A phenylalanine on one of the helices of the target, a HAD family phosphatase from unclassified Acidobacteriota, lay at the middle of the binding site. Together with a nearby leucine it formed a hydrophobic patch, bordered by arginines, a glutamine, a histidine and several acidic residues. The binder was a helical miniprotein of 69 residues.

Target sequence: MHNSESDGGKFGDAPPIQRQIRGASPNSPTRLSPNFTCVSLELCMIRALIFDFNGVLANDDPIHMEAFREVAKLEGLSFTDEEYLDTYLPLNDRDCFKTLFATHARPLTDSKLDDLIRRKSLYYFQAIADKTVLFSEAAAAVKAAALRCPLAIASGARAEEIRHILMHGGLQGCFSAIIAAEDVQFGKPHPEPFLRAHERLSERDHSLGLSDCVAVEDSVGGIQSAHRAGMRCLAIAHSYGPERLRSAGPEWVIDSIADFVSWLEKEVSK

Starting binder sequence: MSIAEELRELFRELLDNPDGFDDAMREFKRENPEEFEKIDLDEVFLDFLGEVDSDNTEEMMFKFAEFQK

Folding the sequences together gives this model.
């Protein structure tokens, strides 16, 4: 089973910057399509959009950080904002606490770990109970996209977190499929979350191909996941600067979800 | 039985039907106003969640959080 991991990362780190000379590309279609107008429309047509959640639609990383900080404080432990950004931000709750305790040479039983996760979850839910955690433009972006094509979510977030935030934002009916952390064996940058989302979307439209889907992401790992799934990717520079995102090779970069509707109008047919 | 034990029994019932959470808690508070103010509600709830294994625990956390505002 394990036989191909040795070549991972080569595509992410140093894609050759080859200025294409003017000439015929060796990547011509095999003429499966009867004409290039169909190929051109197929390349320009976006028939589904698959959104990441945190950092794309939900602006809740600061709330997760403060919930983690409050629970850590109960244990007499602390971390700086810089440590959170550099070490904890990409981790799920379980790995956050494991790392925090290991960093401070503190033992951690499975029973204590479960208790800390429950406490963190309660603090998080209490903090968002009376707040809108969607980016202010996210609802408009999603509603505009839903008028153009089917939508899905592919996220490392827990299903109930996504459901709650969508309900409070009035978006629960906008998505045909939601792939949460519980729905996959392997998270991003593995392609499984996006492949699952496509599988669910294609149940209603068997002609929907992977290349007809565009992922909407804010992270290098998410862009890699989308590309490994065979999808184009729109990157949103919420978490990282646009130059870091561009190095992962997304097909589009915008500065924030506030620019999404403008992108949608240019790239997705009515 | 203690107020904490009564709350735990109520939480156990609500775990199977979280939609009734807010109404049930407001009734409990109305019936036990002084005892309700003294109890550490968060700790009673967290202890209860540690004893159960249910798909509804996160939904119940949201209902609990919404009740407390």
């Amino acid at each position: 089973m394990h036989n191909s991991e040795s070549d991972g990362g080569k595509f992410g780190d140093a894609p050759p910057i080859q200025r294409q000379i003017r000439g015929a590309s060796p990547n011509s279609p095999t003429r499966l399509s009867p004409n290039f107008t169909c190929v051109s429309l197929e390349l320009c047509m976006i028939r589904a959009l698959i959104f990441d959640f945190n950092g794309v639609l939900a602006n809740d990383d600061p709330i997760h950080m403060e919930a983690f900080r409050e629970v850590a404080k109960l244990e007499g432990l602390s971390f700086t904002d810089e440590e959170y950004l550099d070490t904890y931000l990409p981790l799920n709750d379980r790995d956050c606490f494991k790392t925090l305790f290991a960093t401070h040479a503190r033992p951690l039983t499975d029973s204590k770990l479960d208790d800390l996760i429950r406490r963190k979850s309660l603090y998080y839910f209490q903090a968002i109970a009376d707040k809108t955690v969607l980016f202010s433009e996210a609802a408009a972006a999603v509603k505009a996209a839903a008028l153009r094509c089917p939508l899905a979510i592919a996220s490392g977030a827990r299903a109930e977190e996504i459901r709650h935030i969508l309900m409070h934002g009035g978006l629960q009916g906008c998505f045909s499929a939601i792939i949460a952390a519980e729905d996959v064996q392997f998270g991003k940058p593995h392609p499984e979350p996006f492949l699952r989302a496509h599988e669910r979307l294609s149940e209603r439209d068997h002609s929907l191909g992977l290349s007809d889907c565009v992922a909407v992401e804010d992270s290098v790992g998410g862009i890699q996941s989308a590309h490994r799934a065979g999808m184009r990717c729109l990157a949103i520079a919420h978490s990282y600067g646009p130059e870091r995102l561009r190095s992962a090779g997304p097909e589009w970069v915008i500065d924030s979800i506030a620019d999404f509707v403008s992108w949608l109008e240019k790239e997705v047919s009515k | 039985m203690s107020i904490a034990e009564e709350l735990r029994e109520l939480f156990r019932e609500l775990l199977d039907n979280p939609d009734g959470f807010d109404d049930a808690m407001r009734e409990f508070k109305r019936e036990n106003p002084e005892e309700f103010e003294k109890i550490d509600l968060d700790e009673v709830f967290l202890d209860f969640l540690g004893e159960v294994d249910s798909d509804n625990t996160e939904e119940m956390m949201f209902k609990f959080a919404e009740f407390q505002k």

All structures and binding outcomes here were computed, and none was measured.

The binder met the site with its fourth and fifth helices. From the fourth, F45 and L46 rested on the target's L122, while D42 and E43 reached its Q126 and R119. From the fifth, M61, F62 and A65 surrounded the central phenylalanine, the target's F125, and F64 lay against L122. Each candidate carried replacements in the binder and was compared with the working design, the best version up to that point.

The first candidate combined F45->W and E58->P. The binder's F45 had rested on the target's L122, and E58 had lain against R158 and E160, forming a salt bridge with the arginine. The candidate came out far behind in the prediction and was dropped. No reliable bound arrangement emerged, so there were no new contacts to inspect. Tryptophan may have been too bulky, and proline could not keep the salt bridge, but this result alone did not separate the two effects.

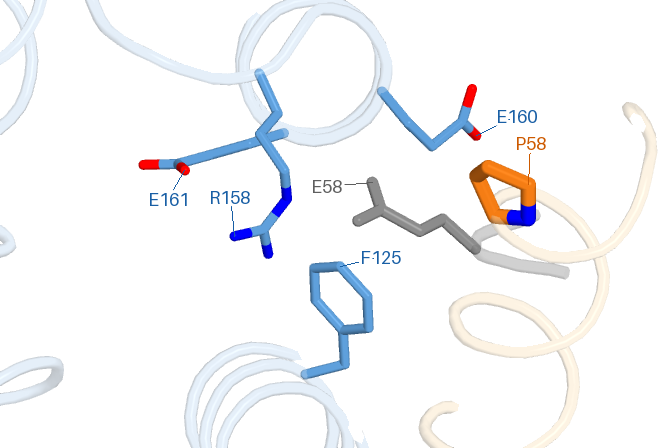
E58->P overlaid on the earlier pose near the target's F125, R158 and E160, with the old side chain in gray, the new one in orange and target residues in blue. Each close-up shows one of several predicted models, with close polar atoms joined by dashes; the text counts only contacts that most of the models share.

Next came D42->S, at a fourth-helix aspartate that hydrogen-bonded to the target's Q126. The replacement was predicted to be neutral, and the working design kept D42. Serine only grazed L122 and Q126, and the hydrogen bond from the binder's Q68 to Q126 disappeared as well. Neither bond, it seemed, was essential in itself.

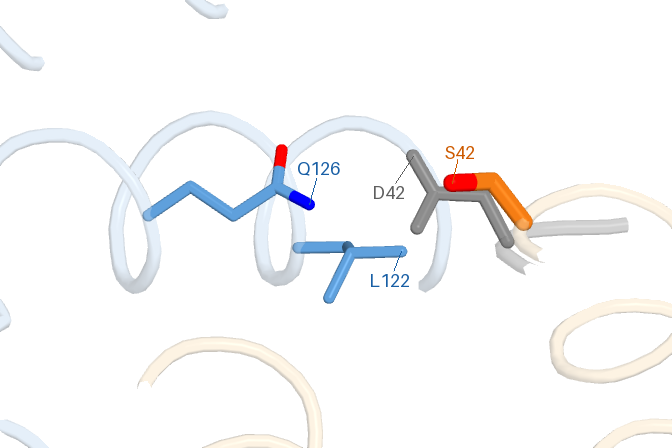
D42->S beside the target's L122 and Q126.

Another candidate paired L49->G with A65->G. L49, on the fourth helix, had only brushed the target's R118, whereas A65, on the fifth, sat against F125 and Q126. The predicted effect was strongly negative, and the pair was discarded. The binder could not be placed with any certainty. Glycine removes hydrophobic surface and makes helices less stable, so either replacement could have loosened one of the binding helices.

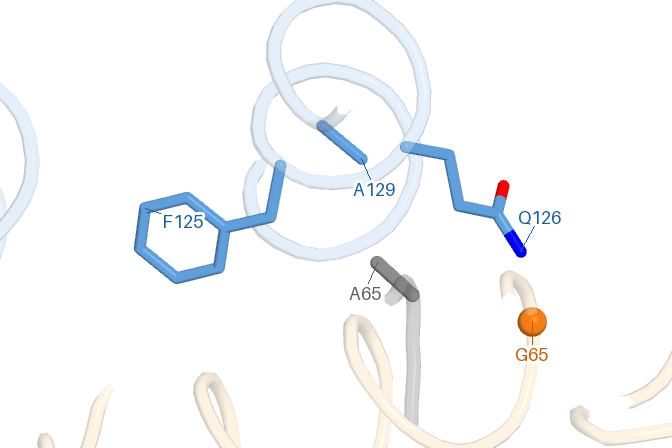
A65->G overlaid on the earlier pose, with the target's F125, Q126 and A129.

E58->P was then tried alone, at the glutamate that paired with the target's R158 and touched E160. This candidate was predicted to bind far more weakly and was set aside. It again lacked a dependable bound structure, so the proline was enough to account for the first candidate's result, leaving the effect of tryptophan at 45 unknown. The loss of the negative charge near R158 was a likely cause, and proline's rigid backbone may also have disturbed the fifth helix.

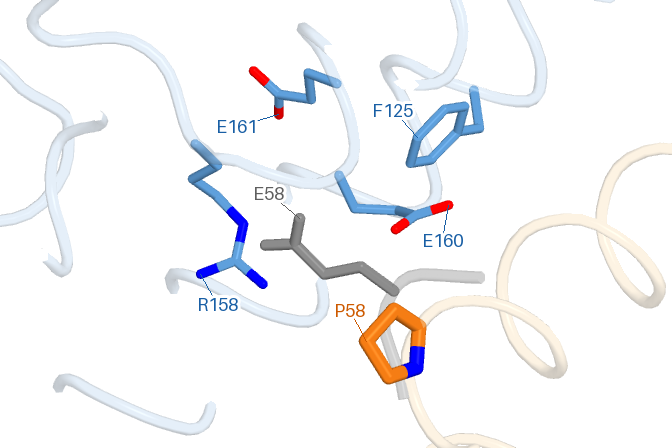
E58->P near the target's F125, R158, E160 and E161.

The following candidate carried E43->H and E59->I. The binder's E43 had formed a salt bridge with the target's R119, and E59, on the fifth helix, had made marginal contact with E160. It came out behind in the prediction, and neither replacement was kept. Its position on the target was uncertain. Histidine is a poor charge partner for arginine, and isoleucine brought a nonpolar group to a charged edge of the site, so either could have been responsible.

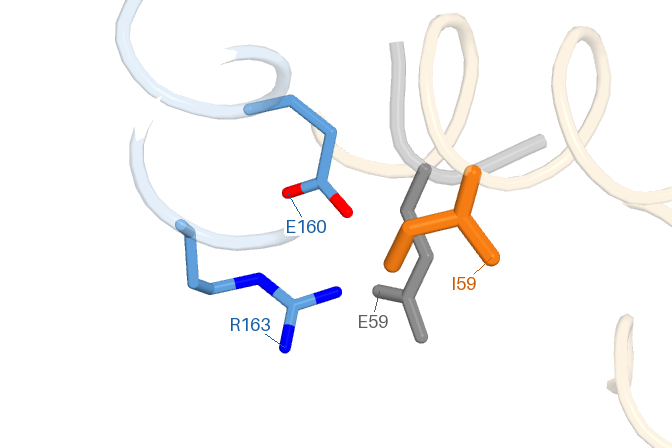
E59->I beside the target's E160 and R163.

Q68->L replaced a glutamine near the end of the fifth helix that hydrogen-bonded to the target's Q126. It was predicted to be strongly deleterious, and Q68 stayed. No trustworthy complex was obtained. The missing hydrogen bond was probably not the whole reason, since D42->S had lost the same bond at no apparent cost. A branched hydrophobic side chain may simply have fitted poorly beside the polar Q126.

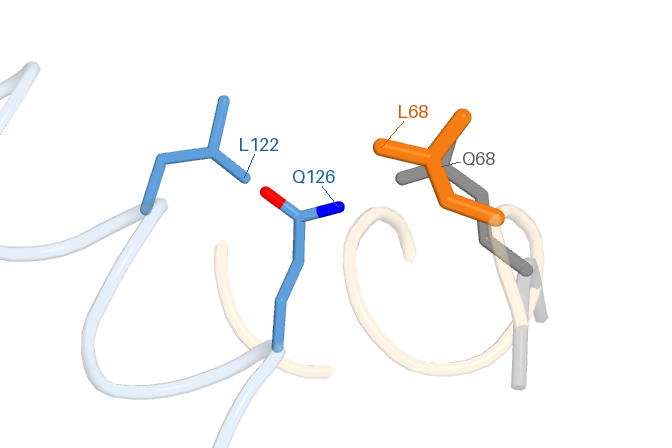
Q68->L next to the target's L122 and Q126.

E43->D and G50->D were introduced together on the fourth helix. E43 had been the partner of the target's R119, and G50 had lain just within reach of R118. The candidate fell far behind in the prediction and was not retained. Its binding mode was unresolved, even though both new residues offered negative charge to an arginine-rich edge. The shorter acid at 43 may have failed to reach R119, or a side chain at 50 may have crowded a spot where glycine had fitted.

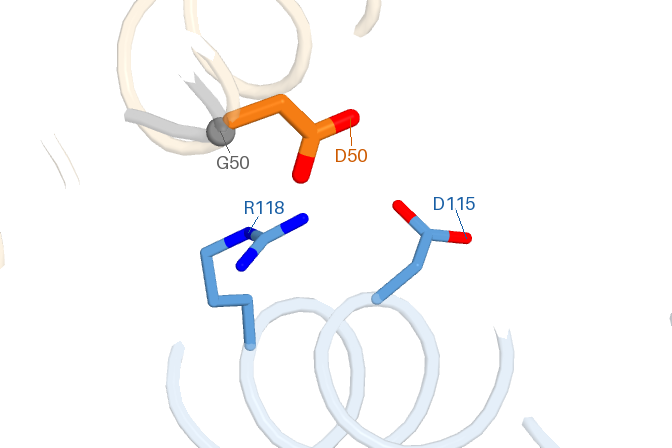
G50->D overlaid on the earlier pose, near the target's D115 and R118.

F62->M changed a fifth-helix residue whose ring lay against the target's F125 and H164. The predicted effect was strongly positive, and this candidate became the working design. Methionine kept those contacts and also reached I128. Its flexible, unbranched side chain probably followed the surface between these residues more closely than a rigid ring could, while remaining hydrophobic.

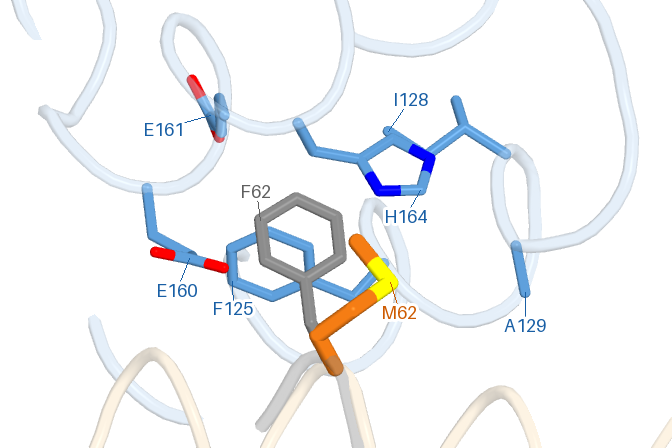
F62->M among the target's F125, I128 and H164.

On that background, L46->G was combined with A65->M. The binder's L46 had nestled against the target's R118, R119 and L122, and A65 against F125 and Q126. The candidate was predicted to bind much more weakly, so the working design stood. No convincing placement was found. Glycine presumably left a gap at 46, and methionine may have overfilled the space at 65, but their contributions could not be told apart.

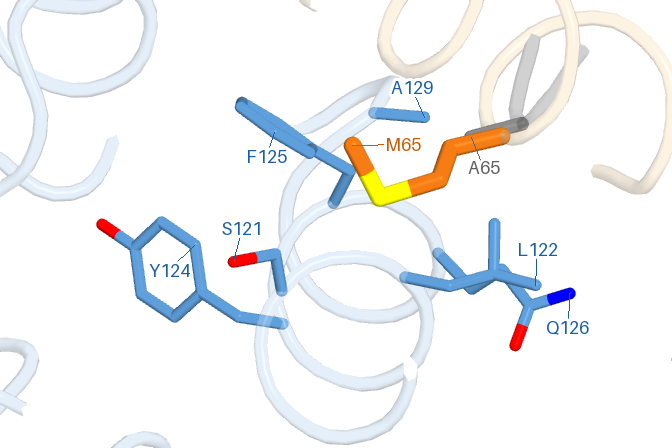
A65->M overlaid on the earlier pose, with the target's L122, F125, Q126 and A129.

E43->Y altered only the glutamate that formed the salt bridge with the target's R119. The predicted effect was strongly negative, and E43 remained. The model did not settle on a bound structure. Along with the earlier candidates carrying histidine or aspartate here, each of which had a second replacement, this suggested that R119 was best served by a side chain with both the charge and the reach of glutamate.

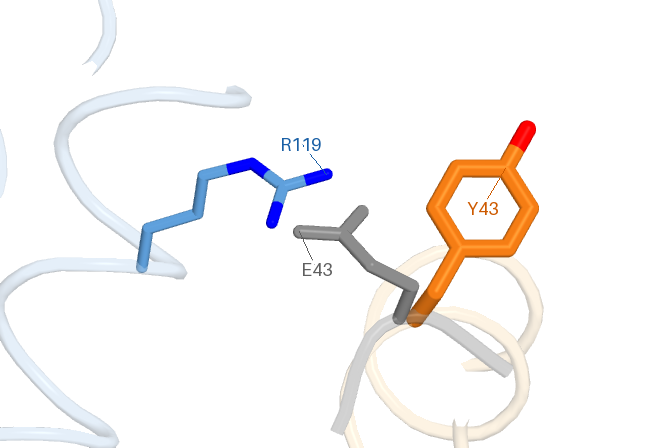
E43->Y facing the target's R119.

D42->F came next, at an aspartate that in the working design lay against the target's L122 as well as hydrogen-bonding to Q126. It was predicted to be highly deleterious and was dropped. The docking was too uncertain to yield contacts. Because serine had been tolerated here, the bulk or hydrophobicity of the ring was a likelier cause than the loss of the acid.

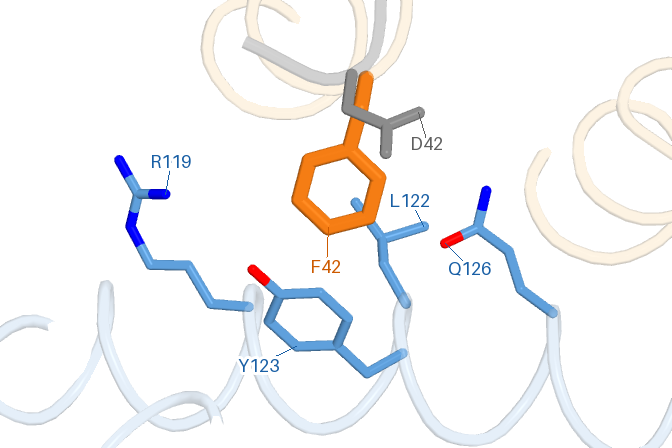
D42->F near the target's R119, L122, Y123 and Q126.

E58->D shortened the fifth-helix acid that lay along the target's R158 and formed a salt bridge with it, close to the like-charged E182. This candidate came out ahead in the prediction and became the working design. Aspartate kept the salt bridge, remained near E182, and now rested against F125 and E160. The binder's M61 also shifted, gaining contact with L122 and losing it with R118. The shorter side chain may have let the helix sit more snugly while preserving the charge that proline had removed.

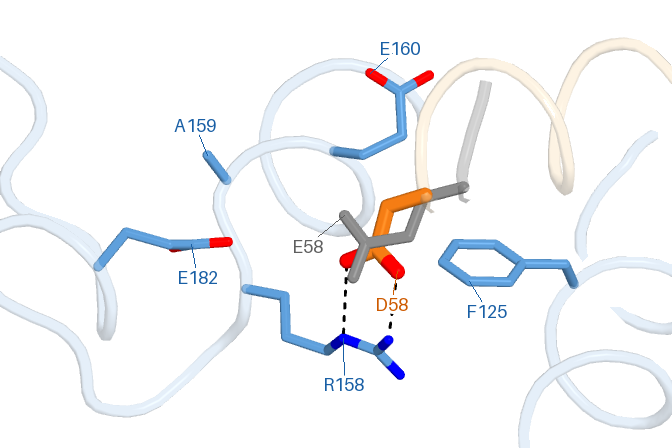
E58->D with the target's F125, R158, E160 and E182.

A further candidate joined D23->E to E66->M. D23, on the binder's second helix, had no persistent contact with the target, while E66, on the fifth, hydrogen-bonded to H164. The pair was predicted to be neutral and was not carried forward. E23 likewise stayed clear of the target, and M66 lightly touched A129 and H164. A little nonpolar contact may have made up for the lost hydrogen bond.

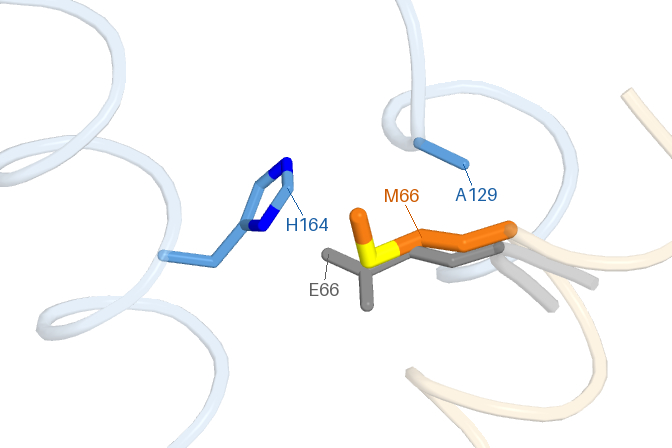
E66->M beside the target's A129 and H164.

E66->M was also tried with F45->L. As before, E66 had hydrogen-bonded to the target's H164, and F45, on the fourth helix, had rested on L122. This candidate was predicted to bind more tightly, and both replacements entered the working design. L45 kept the contact with L122, and M66 again only skimmed A129 and H164. The neutral result of the previous pair pointed toward leucine as the source of the gain, although it was never tried alone. The contacts did not explain the improvement.

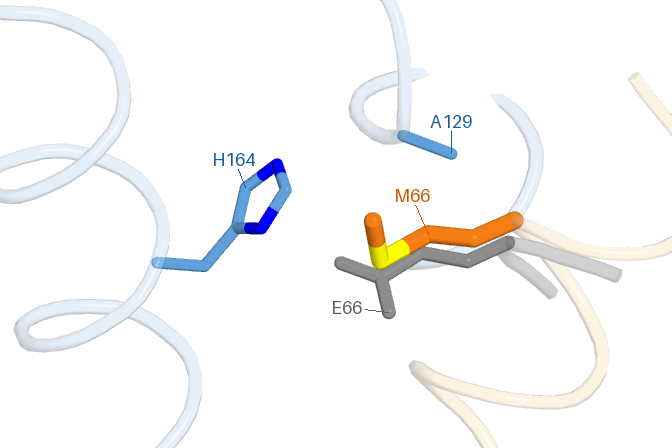
E66->M, in the candidate also carrying F45->L, near the target's A129 and H164.

M62->Y put an aromatic ring at a position where methionine by then touched the target's F125, I128, E160 and H164. The replacement was predicted to be deleterious, and M62 was kept. Tyrosine stayed against F125 and H164 and added a hydrogen bond to the histidine, but lost I128 and E160. Elsewhere, the binder's M66 settled against A129 and D130, while E59 drew away from E160. As with the original phenylalanine, a rigid ring seemed to fit this surface less well than methionine, and the new bond did not compensate.

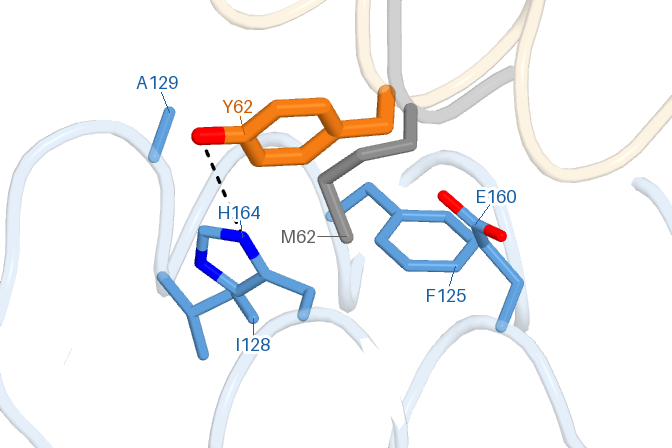
M62->Y among the target's F125, I128, E160 and H164.

The best design overall therefore carried F45->L, E58->D, F62->M and E66->M. It came out far ahead of the starting binder in the prediction, with a confidently modelled interface. In that model the binder's terminal K69 also lay against the target's A129 and D130, formed a salt bridge with D130 and hydrogen-bonded to the backbone of Q126.

Final binder sequence: MSIAEELRELFRELLDNPDGFDDAMREFKRENPEEFEKIDLDEVLLDFLGEVDSDNTDEMMMKFAMFQK

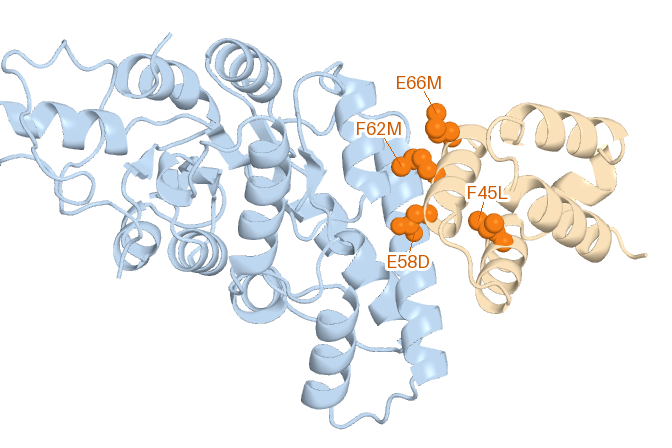
The final complex, with the target in pale blue, the binder in pale orange and the side chains that differ from the start as orange spheres.

Overall, the predictions favored a closely fitted hydrophobic center over the target's L122 and F125. The binder supplied it with leucines at 45 and 46, methionines at 61 and 62, phenylalanine at 64 and a small alanine at 65, although several of these were never varied alone or at all. The clearest preference was at 62, where flexible methionine reached the target's I128 and did better than either aromatic residue tried. Around this center, the predictions favored acids of the appropriate length facing the target's arginines: glutamate at 43 for R119 and aspartate at 58 for R158. Near the target's Q126 they favored a small polar residue at 42 and glutamine at 68, while position 66 appeared to accept glutamate or methionine. They disfavored aromatic rings at 42, 43 and 62, proline at 58 and leucine at 68, as well as the paired replacements that put glycine into the binding helices.